Substitutions at the interface of a nanobody and an anti-sigma factor antagonist

The starting design was a 122-residue nanobody set against a largely helical face of its target, an anti-sigma factor antagonist from Mycobacteriaceae.

Target sequence: MSTSRSGAMMNADNHGRDRRFRVIPRRDGDVVVLQVRGDLDALTAPTLGTHLDIALAGAPSVLIVDITDVEFLASAGISMLVETHRLTSRADISLRVVAEGPATSRPIRMMRIDEVIDLYATVDDAMAAQLP

Starting nanobody: EVQVVESGGGLVQPGGSLRLSCAASGFGSTFSKVIVGWYRQAPGNQHERVAIIFDNGRTLYPDSVKGRFTISRDNAKNTGYLQMNSLKSEDTAVYYCATFLLEGGVDFTDYWGQGTQVTVSS

Modelled complex:
Amino acid sequence: MSTSRSGAMMNADNHGRDRRFRVIPRRDGDVVVLQVRGDLDALTAPTLGTHLDIALAGAPSVLIVDITDVEFLASAGISMLVETHRLTSRADISLRVVAEGPATSRPIRMMRIDEVIDLYATVDDAMAAQLP
Amino acid sequence: EVQVVESGGGLVQPGGSLRLSCAASGFGSTFSKVIVGWYRQAPGNQHERVAIIFDNGRTLYPDSVKGRFTISRDNAKNTGYLQMNSLKSEDTAVYYCATFLLEGGVDFTDYWGQGTQVTVSS
């Protein structure tokens, strides 16, 4: 990658564009963790849906969806988490959502959707939780 | 400026029906992106979630009302509705409409109505 631009351009773009959407899957035994970064909205939710389909097909005991690095959580993202809860409940998979902050856990709690979706402050907390 | 106003409450017999309306003004065309929720509070209790409808039409109900209550929306009228069938005395409460806007950044915005009384009494 040869450019006429200085490294400052790459640094500025990275800081200003850290909202690029990504899903980073990890497996630790019978636990799958999906780390989600960027904006989770109607445009990006289908990408998360694909990762969820792959994770559920593997039939883990625990599925962790980590939205701590989600900077904007739109209604499409929340509705997908609700649908994931329905699917995991039928499959006897423990869905755990890691969310902390005003963009993620606060709206979920204000709408009382945390009565359905189990929220954890950290991945470590979600990993430590016992099956019901 | 956004305002949310409930209507349609009243006194009804067990087994009866009521339809609540949630008139939201001030959103304009943005109402189509709003999440609408109904919540209720009986004296001495916390707010209980009764129904949510997302902008894509997906709904969420607790088991206590599932099959009896139906949330809907009419985006052309900036209005949400709660159809309440097979009412029980346990449904007696003040019912609140809330609107939630999750657009344009990290700050979520919520607007609440003043509530409408529903009383189910024989």
């Amino acid at each position: 990658m040869s450019t006429s631009r200085s490294g400052a351009m790459m640094n500025a773009d990275n800081h200003g564009r850290d909202r690029r959407f990504r899903v980073i899957p990890r497996r630790d035994g019978d636990v799958v963790v999906l780390q989600v970064r960027g904006d989770l909205d109607a445009l990006t939710a289908p990408t998360l849906g694909t990762h969820l389909d792959i994770a559920l097909a593997g039939a883990p005991s625990v599925l962790i969806v980590d939205i701590t690095d989600v900077e904007f959580l739109a209604s499409a993202g929340i509705s997908m988490l609700v649908e994931t809860h329905r699917l995991t409940s039928r499959a006897d998979i423990s869905l755990r959502v890691v969310a902390e902050g005003p963009a993620t856990s606060r709206p979920i709690r204000m709408m009382r959707i945390d009565e359905v979706i189990d929220l954890y402050a950290t991945v470590d907390d979600a990993m430590a939780a016992q099956l019901p | 400026e956004v305002q949310v106003v409930e209507s349609g409450g009243g006194l009804v017999q067990p087994g009866g029906s009521l339809r609540l309306s949630c008139a939201a003004s001030g959103f304009g065309s943005t109402f189509s992106k709003v999440i609408v929720g109904w919540y209720r509070q009986a004296p001495g209790n916390q707010h209980e979630r009764v129904a949510i409808i997302f902008d894509n039409g997906r709904t969420l109900y607790p088991d206590s009302v599932k099959g009896r209550f139906t949330i809907s929306r009419d985006n052309a009228k900036n209005t949400g509705y709660l159809q309440m069938n097979s009412l029980k005395s346990e449904d007696t409460a003040v019912y609140y409409c809330a609107t939630f806007l999750l657009e344009g950044g990290v700050d979520f915005t919520d607007y609440w109505g003043q509530g409408t009384q529903v009383t189910v009494s024989s």

All structures and outcomes described here were computed rather than measured. Residues are numbered sequentially along each chain, not by an antibody scheme.

The binder's CDR2 lay along the target helix from Ser75 to Arg86, while CDR3 covered target Ala74, Ala103, Pro107 and Met110. Binder Ile35, Tyr39 and Phe100 gathered around target Met111. Framework residues Tyr39, His47 and Arg49 hydrogen-bonded to target Met111 or Arg112, and Arg49 formed a salt bridge with target Glu115. Each step modified the best design so far, called the reference, and was compared with it.

1. Phe54Asn replaced a CDR2 ring that rested on target Ile78, Ser79 and Val82. With this substitution, predicted affinity fell. The binder adopted a different pose, with Asn54 hydrogen-bonded to the backbone of target Ala57, suggesting that the ring had helped seat CDR2 on the helix.

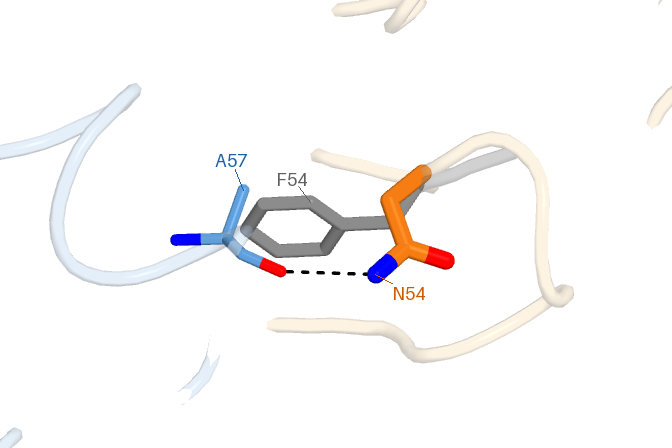
Phe54Asn near target Ala57, with the old binder laid onto the new pose, the old side chain gray, the new one orange and target residues blue. Dashes in these pictures mark polar contacts in a single prediction; only those that persist from model to model count as bonds in the text.

2. Ile52Phe enlarged a CDR2 residue that touched target Ile113. Afterwards, the binder was predicted to hold the target far more loosely than the reference did. Phe52 reached target Met111 as well as Ile113, but binder Ile35 and Arg49 lost their packing against target Met111 and Arg112, respectively. The ring probably crowded its neighbours.

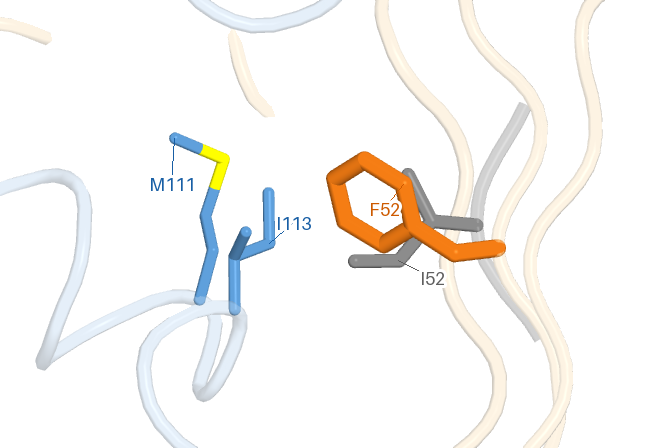
Ile52Phe beside target Met111 and Ile113.

3. Glu103Arg reversed the charge of a CDR3 residue that grazed target Phe72. Binding was expected to hold about steady, and the reference was retained. Arg103 also only brushed Phe72, so neither charge appeared to matter much.

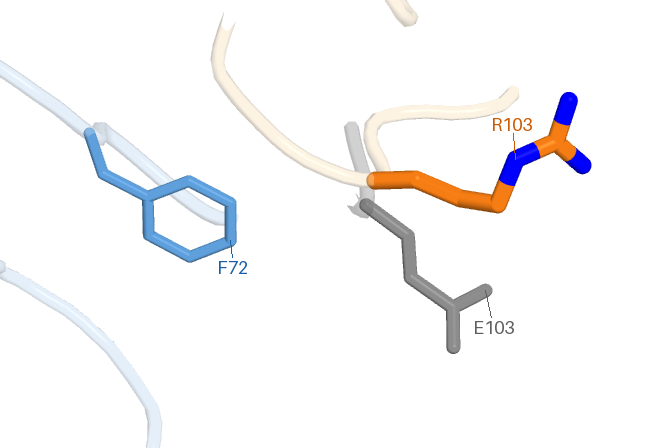
Glu103Arg beside target Phe72.

4. Arg58Ile removed a CDR2 arginine that lay against target Ser79 and Glu83, forming a salt bridge with the latter but sitting close to target Arg86. Predicted binding was better, and the variant became the reference. Ile58 kept both packing contacts, and relief from repulsion by Arg86 plausibly outweighed the lost salt bridge.

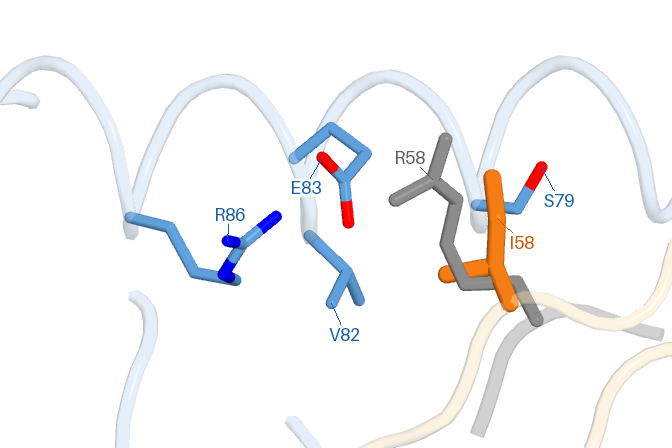
Arg58Ile with target Ser79, Val82, Glu83 and Arg86.

5. Phe100Tyr added a hydroxyl to a CDR3 ring resting on target Met111. It produced essentially no change in computed binding and was not kept. Tyr100 still met Met111, suggesting that the shared ring did the work.

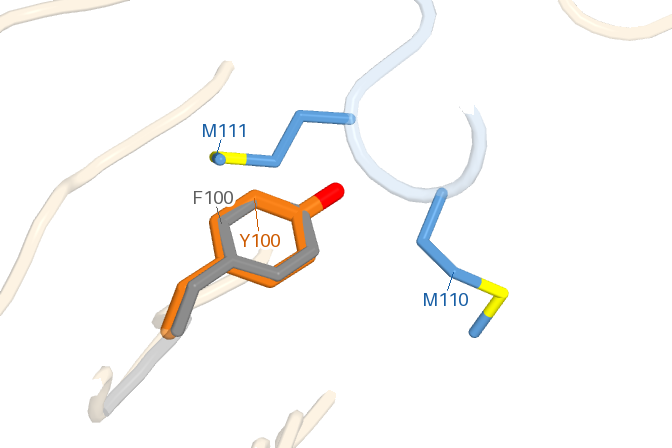
Phe100Tyr beside target Met110 and Met111.

6. Leu60Lys and Phe108Tyr were made together. In CDR2, Leu60 had contacted target Val82, Ile113 and Val116; in CDR3, Phe108 had contacted target Pro107, Met110 and Met111. Following these substitutions, the binder was predicted to bind far more weakly. It could not be placed reliably, so no new contacts could be assigned. Burying a charge or a hydroxyl among nonpolar groups may have been costly, but the two effects were not separated.

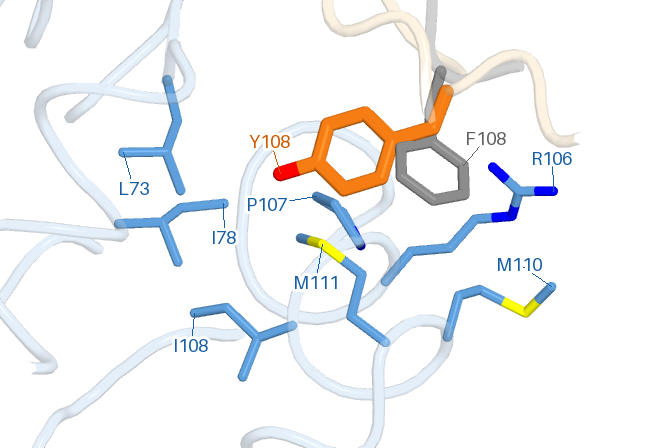
Phe108Tyr laid onto the earlier pose, near target Pro107, Met110 and Met111.

7. Leu102Pro and Gly105Leu altered CDR3, where Leu102 lay against target Ala74, Ile78 and Pro107, and Gly105 skimmed the target loops around Phe72 and Pro102. With this pair, predicted affinity dropped sharply. Pro102 touched target Ser75 instead, and Leu105 found no stable partner. Lost leucine packing or a distorted loop could have been responsible.

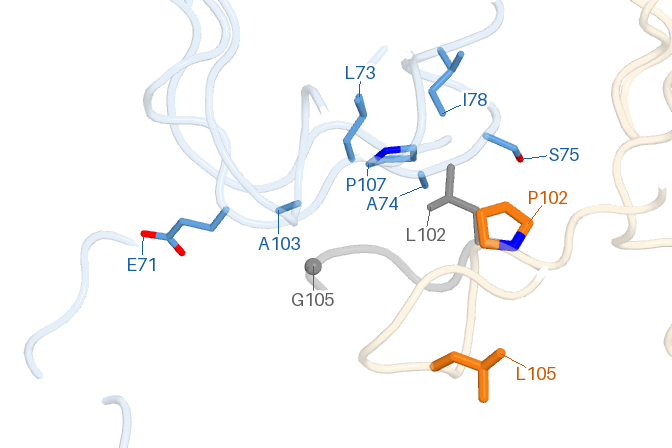
Leu102Pro and Gly105Leu near target Ala74, Ser75, Ile78, Ala103 and Pro107.

8. Ile35Tyr and Asp110Ile changed a CDR1 residue touching target Ser75 and Met111, and a CDR3 residue in marginal contact with target Met110. The binder's modelled hold became far looser than that of the reference. No dependable pose emerged. Tyrosine may have been too large for the site, although neither substitution was tested alone.

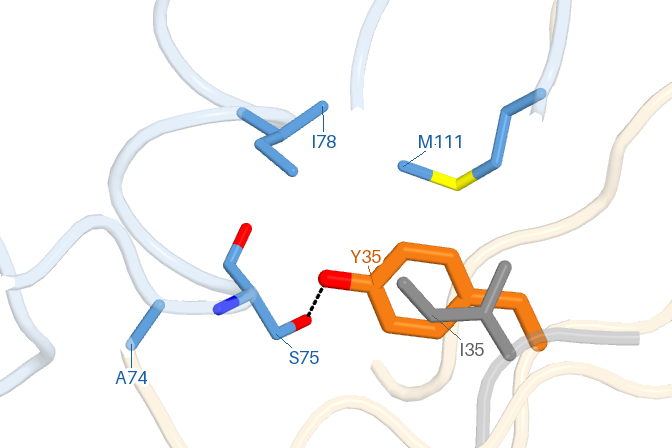
Ile35Tyr with target Ala74, Ser75, Ile78 and Met111.

9. Leu60Phe put a ring where leucine had met target Val82, Ile113 and Val116. Binding was expected to fall. Phe60 kept those partners and added target His85, so the contacts did not explain the loss; leucine's shape may simply have fitted better.

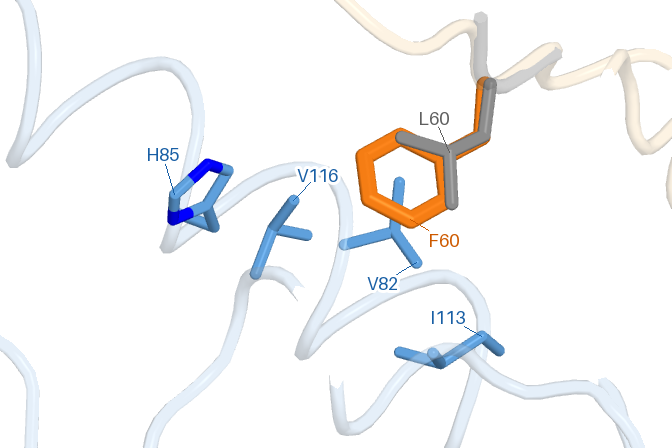
Leu60Phe among target Val82, His85, Ile113 and Val116.

10. Glu103Gly and Gly104Asp changed CDR3 residues that both brushed target Phe72, with Gly104 also grazing target Leu73. Computed binding was better than that of the reference, and both were carried forward. Gly103 lightly touched target Leu73 and Ala74, Asp104 had no lasting partner, and some packing elsewhere was lost. These contacts did not account for the gain, though relocating the glycine may have eased the loop's conformation.

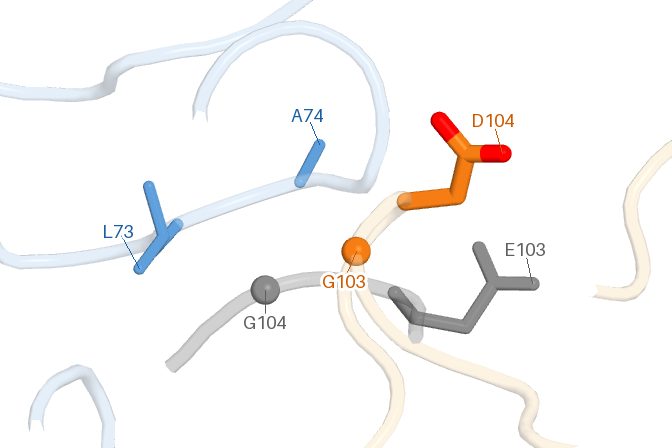
Glu103Gly and Gly104Asp near target Leu73 and Ala74, with the old binder laid onto the new pose.

11. Thr59Tyr and Phe108Met replaced a CDR2 residue whose backbone hydrogen-bonded to target Arg86, and the ring lying on target Pro107 and Met110. Together they produced a loss in predicted binding. Those contacts all persisted, leaving the cause unclear. Flexible methionine may have filled the site less well, but an effect of Tyr59 could not be excluded.

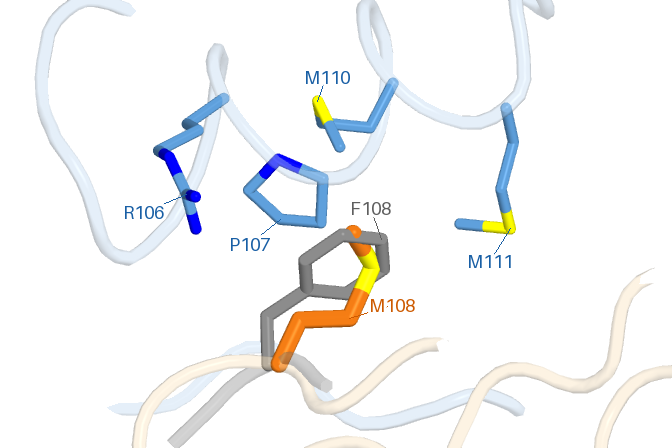
Phe108Met with target Arg106, Pro107, Met110 and Met111.

12. Leu102Pro, now alone, removed a side chain contacting target Ala74 and Pro107. The binder was then predicted to bind far more weakly. Pro102 only grazed target Ser75, binder Asp55 lost its hydrogen bond to that serine, and binder Arg49 lost its salt bridge to target Glu115. Proline thus seemed to disturb the wider interface, and may have sufficed to cause the loss in step 7.

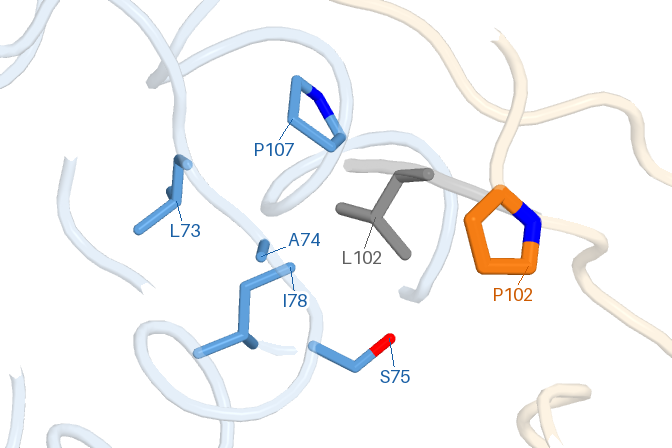
Leu102Pro with target Leu73, Ala74, Ser75, Ile78 and Pro107.

13. Asp104Arg and Gly105Ala replaced an aspartate with no steady partner and a glycine that skimmed target Phe72. With both present, predicted affinity rose, and the variant became the reference. Arg104 formed a salt bridge with target Asp39 and lay against Phe72, while Ala105 met target Pro102 and Ala103. Binder Gly103 gained a main-chain hydrogen bond with target Leu73, and binder Leu102 exchanged target Pro107 for Ile78 and Met111. The pair probably anchored a loosely engaged loop tip.

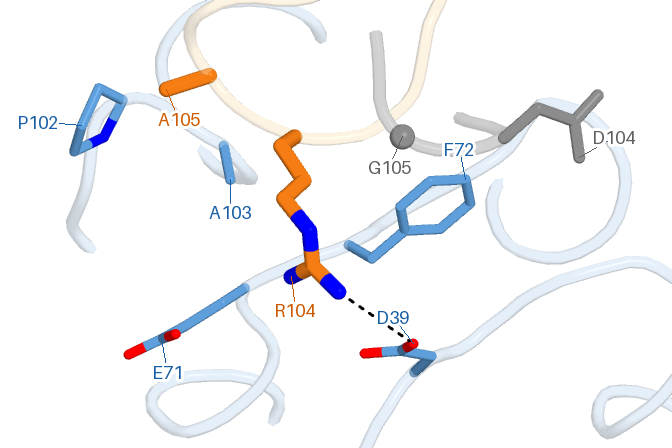
Asp104Arg and Gly105Ala near target Asp39, Phe72, Pro102 and Ala103, with the old binder laid onto the new pose.

14. Arg104Tyr exchanged the arginine that engaged target Asp39 and Phe72 for an uncharged ring. The binder was predicted to hold on more loosely than the reference. Tyr104 scarcely reached Phe72, the salt bridge vanished, and binder Leu102 and Ala105 each lost some packing. This suggested that arginine itself helped secure the loop.

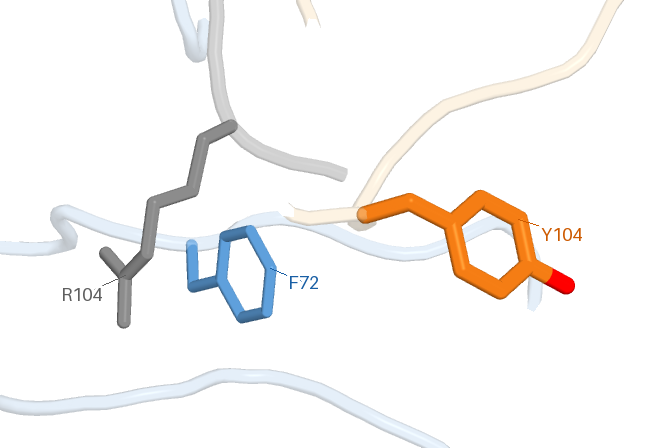
Arg104Tyr beside target Phe72, with the old binder laid onto the new pose.

15. Ile35Val and Phe54Ser shortened two side chains, the first touching target Ser75 and Met111, the second target Ile78, Ser79, Val82 and Ile113. Binding was expected to decline. Val35 kept its partners, whereas Ser54 traded the ring's packing for a hydrogen bond to Ser79. In view of step 1, loss of the ring was the likelier cause, although it was not isolated here.

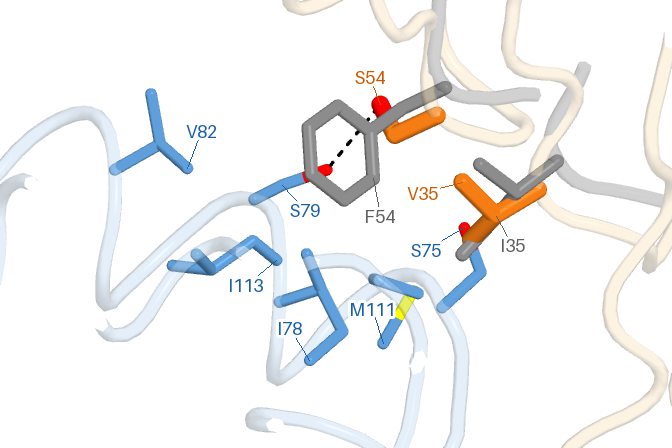
Ile35Val and Phe54Ser with target Ser75, Ile78, Ser79, Val82, Met111 and Ile113.

The best design came from step 13 and was predicted to bind far better than the start, from which it differed by Arg58Ile, Glu103Gly, Gly104Arg and Gly105Ala.

Final nanobody: EVQVVESGGGLVQPGGSLRLSCAASGFGSTFSKVIVGWYRQAPGNQHERVAIIFDNGITLYPDSVKGRFTISRDNAKNTGYLQMNSLKSEDTAVYYCATFLLGRAVDFTDYWGQGTQVTVSS

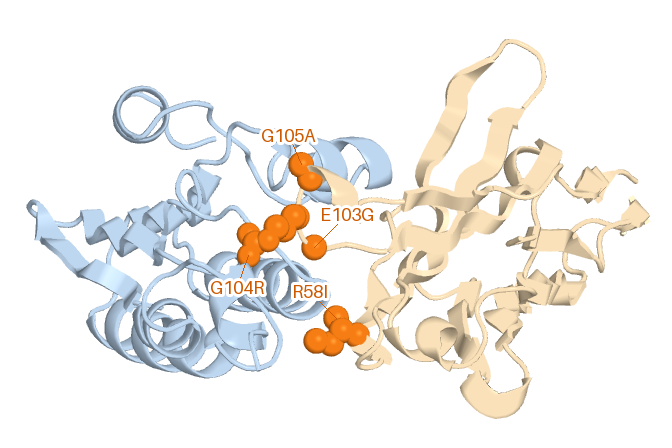
The final complex, with the target pale blue, the binder pale orange and the side chains that differ from the start as orange spheres.

Overall, the predictions favored a closely fitted hydrophobic core on the binder: aliphatic side chains at positions 35, 52, 60 and 102, phenylalanine at 54 and 108, and either phenylalanine or tyrosine at 100. The evidence for 35 and 108 came only from paired substitutions, and the polar contacts of binder Tyr39, His47, Arg49, Asp55 and Asn56 were retained without being tested. At the edges, the predictions favored uncharged isoleucine at 58 near target Arg86, and a CDR3 tip of Gly103, Arg104 and Ala105 that reached target Asp39 and the neighbouring loops. They disfavored rings at 52 or 60, small polar residues at 54, proline at 102 and tyrosine in place of Arg104.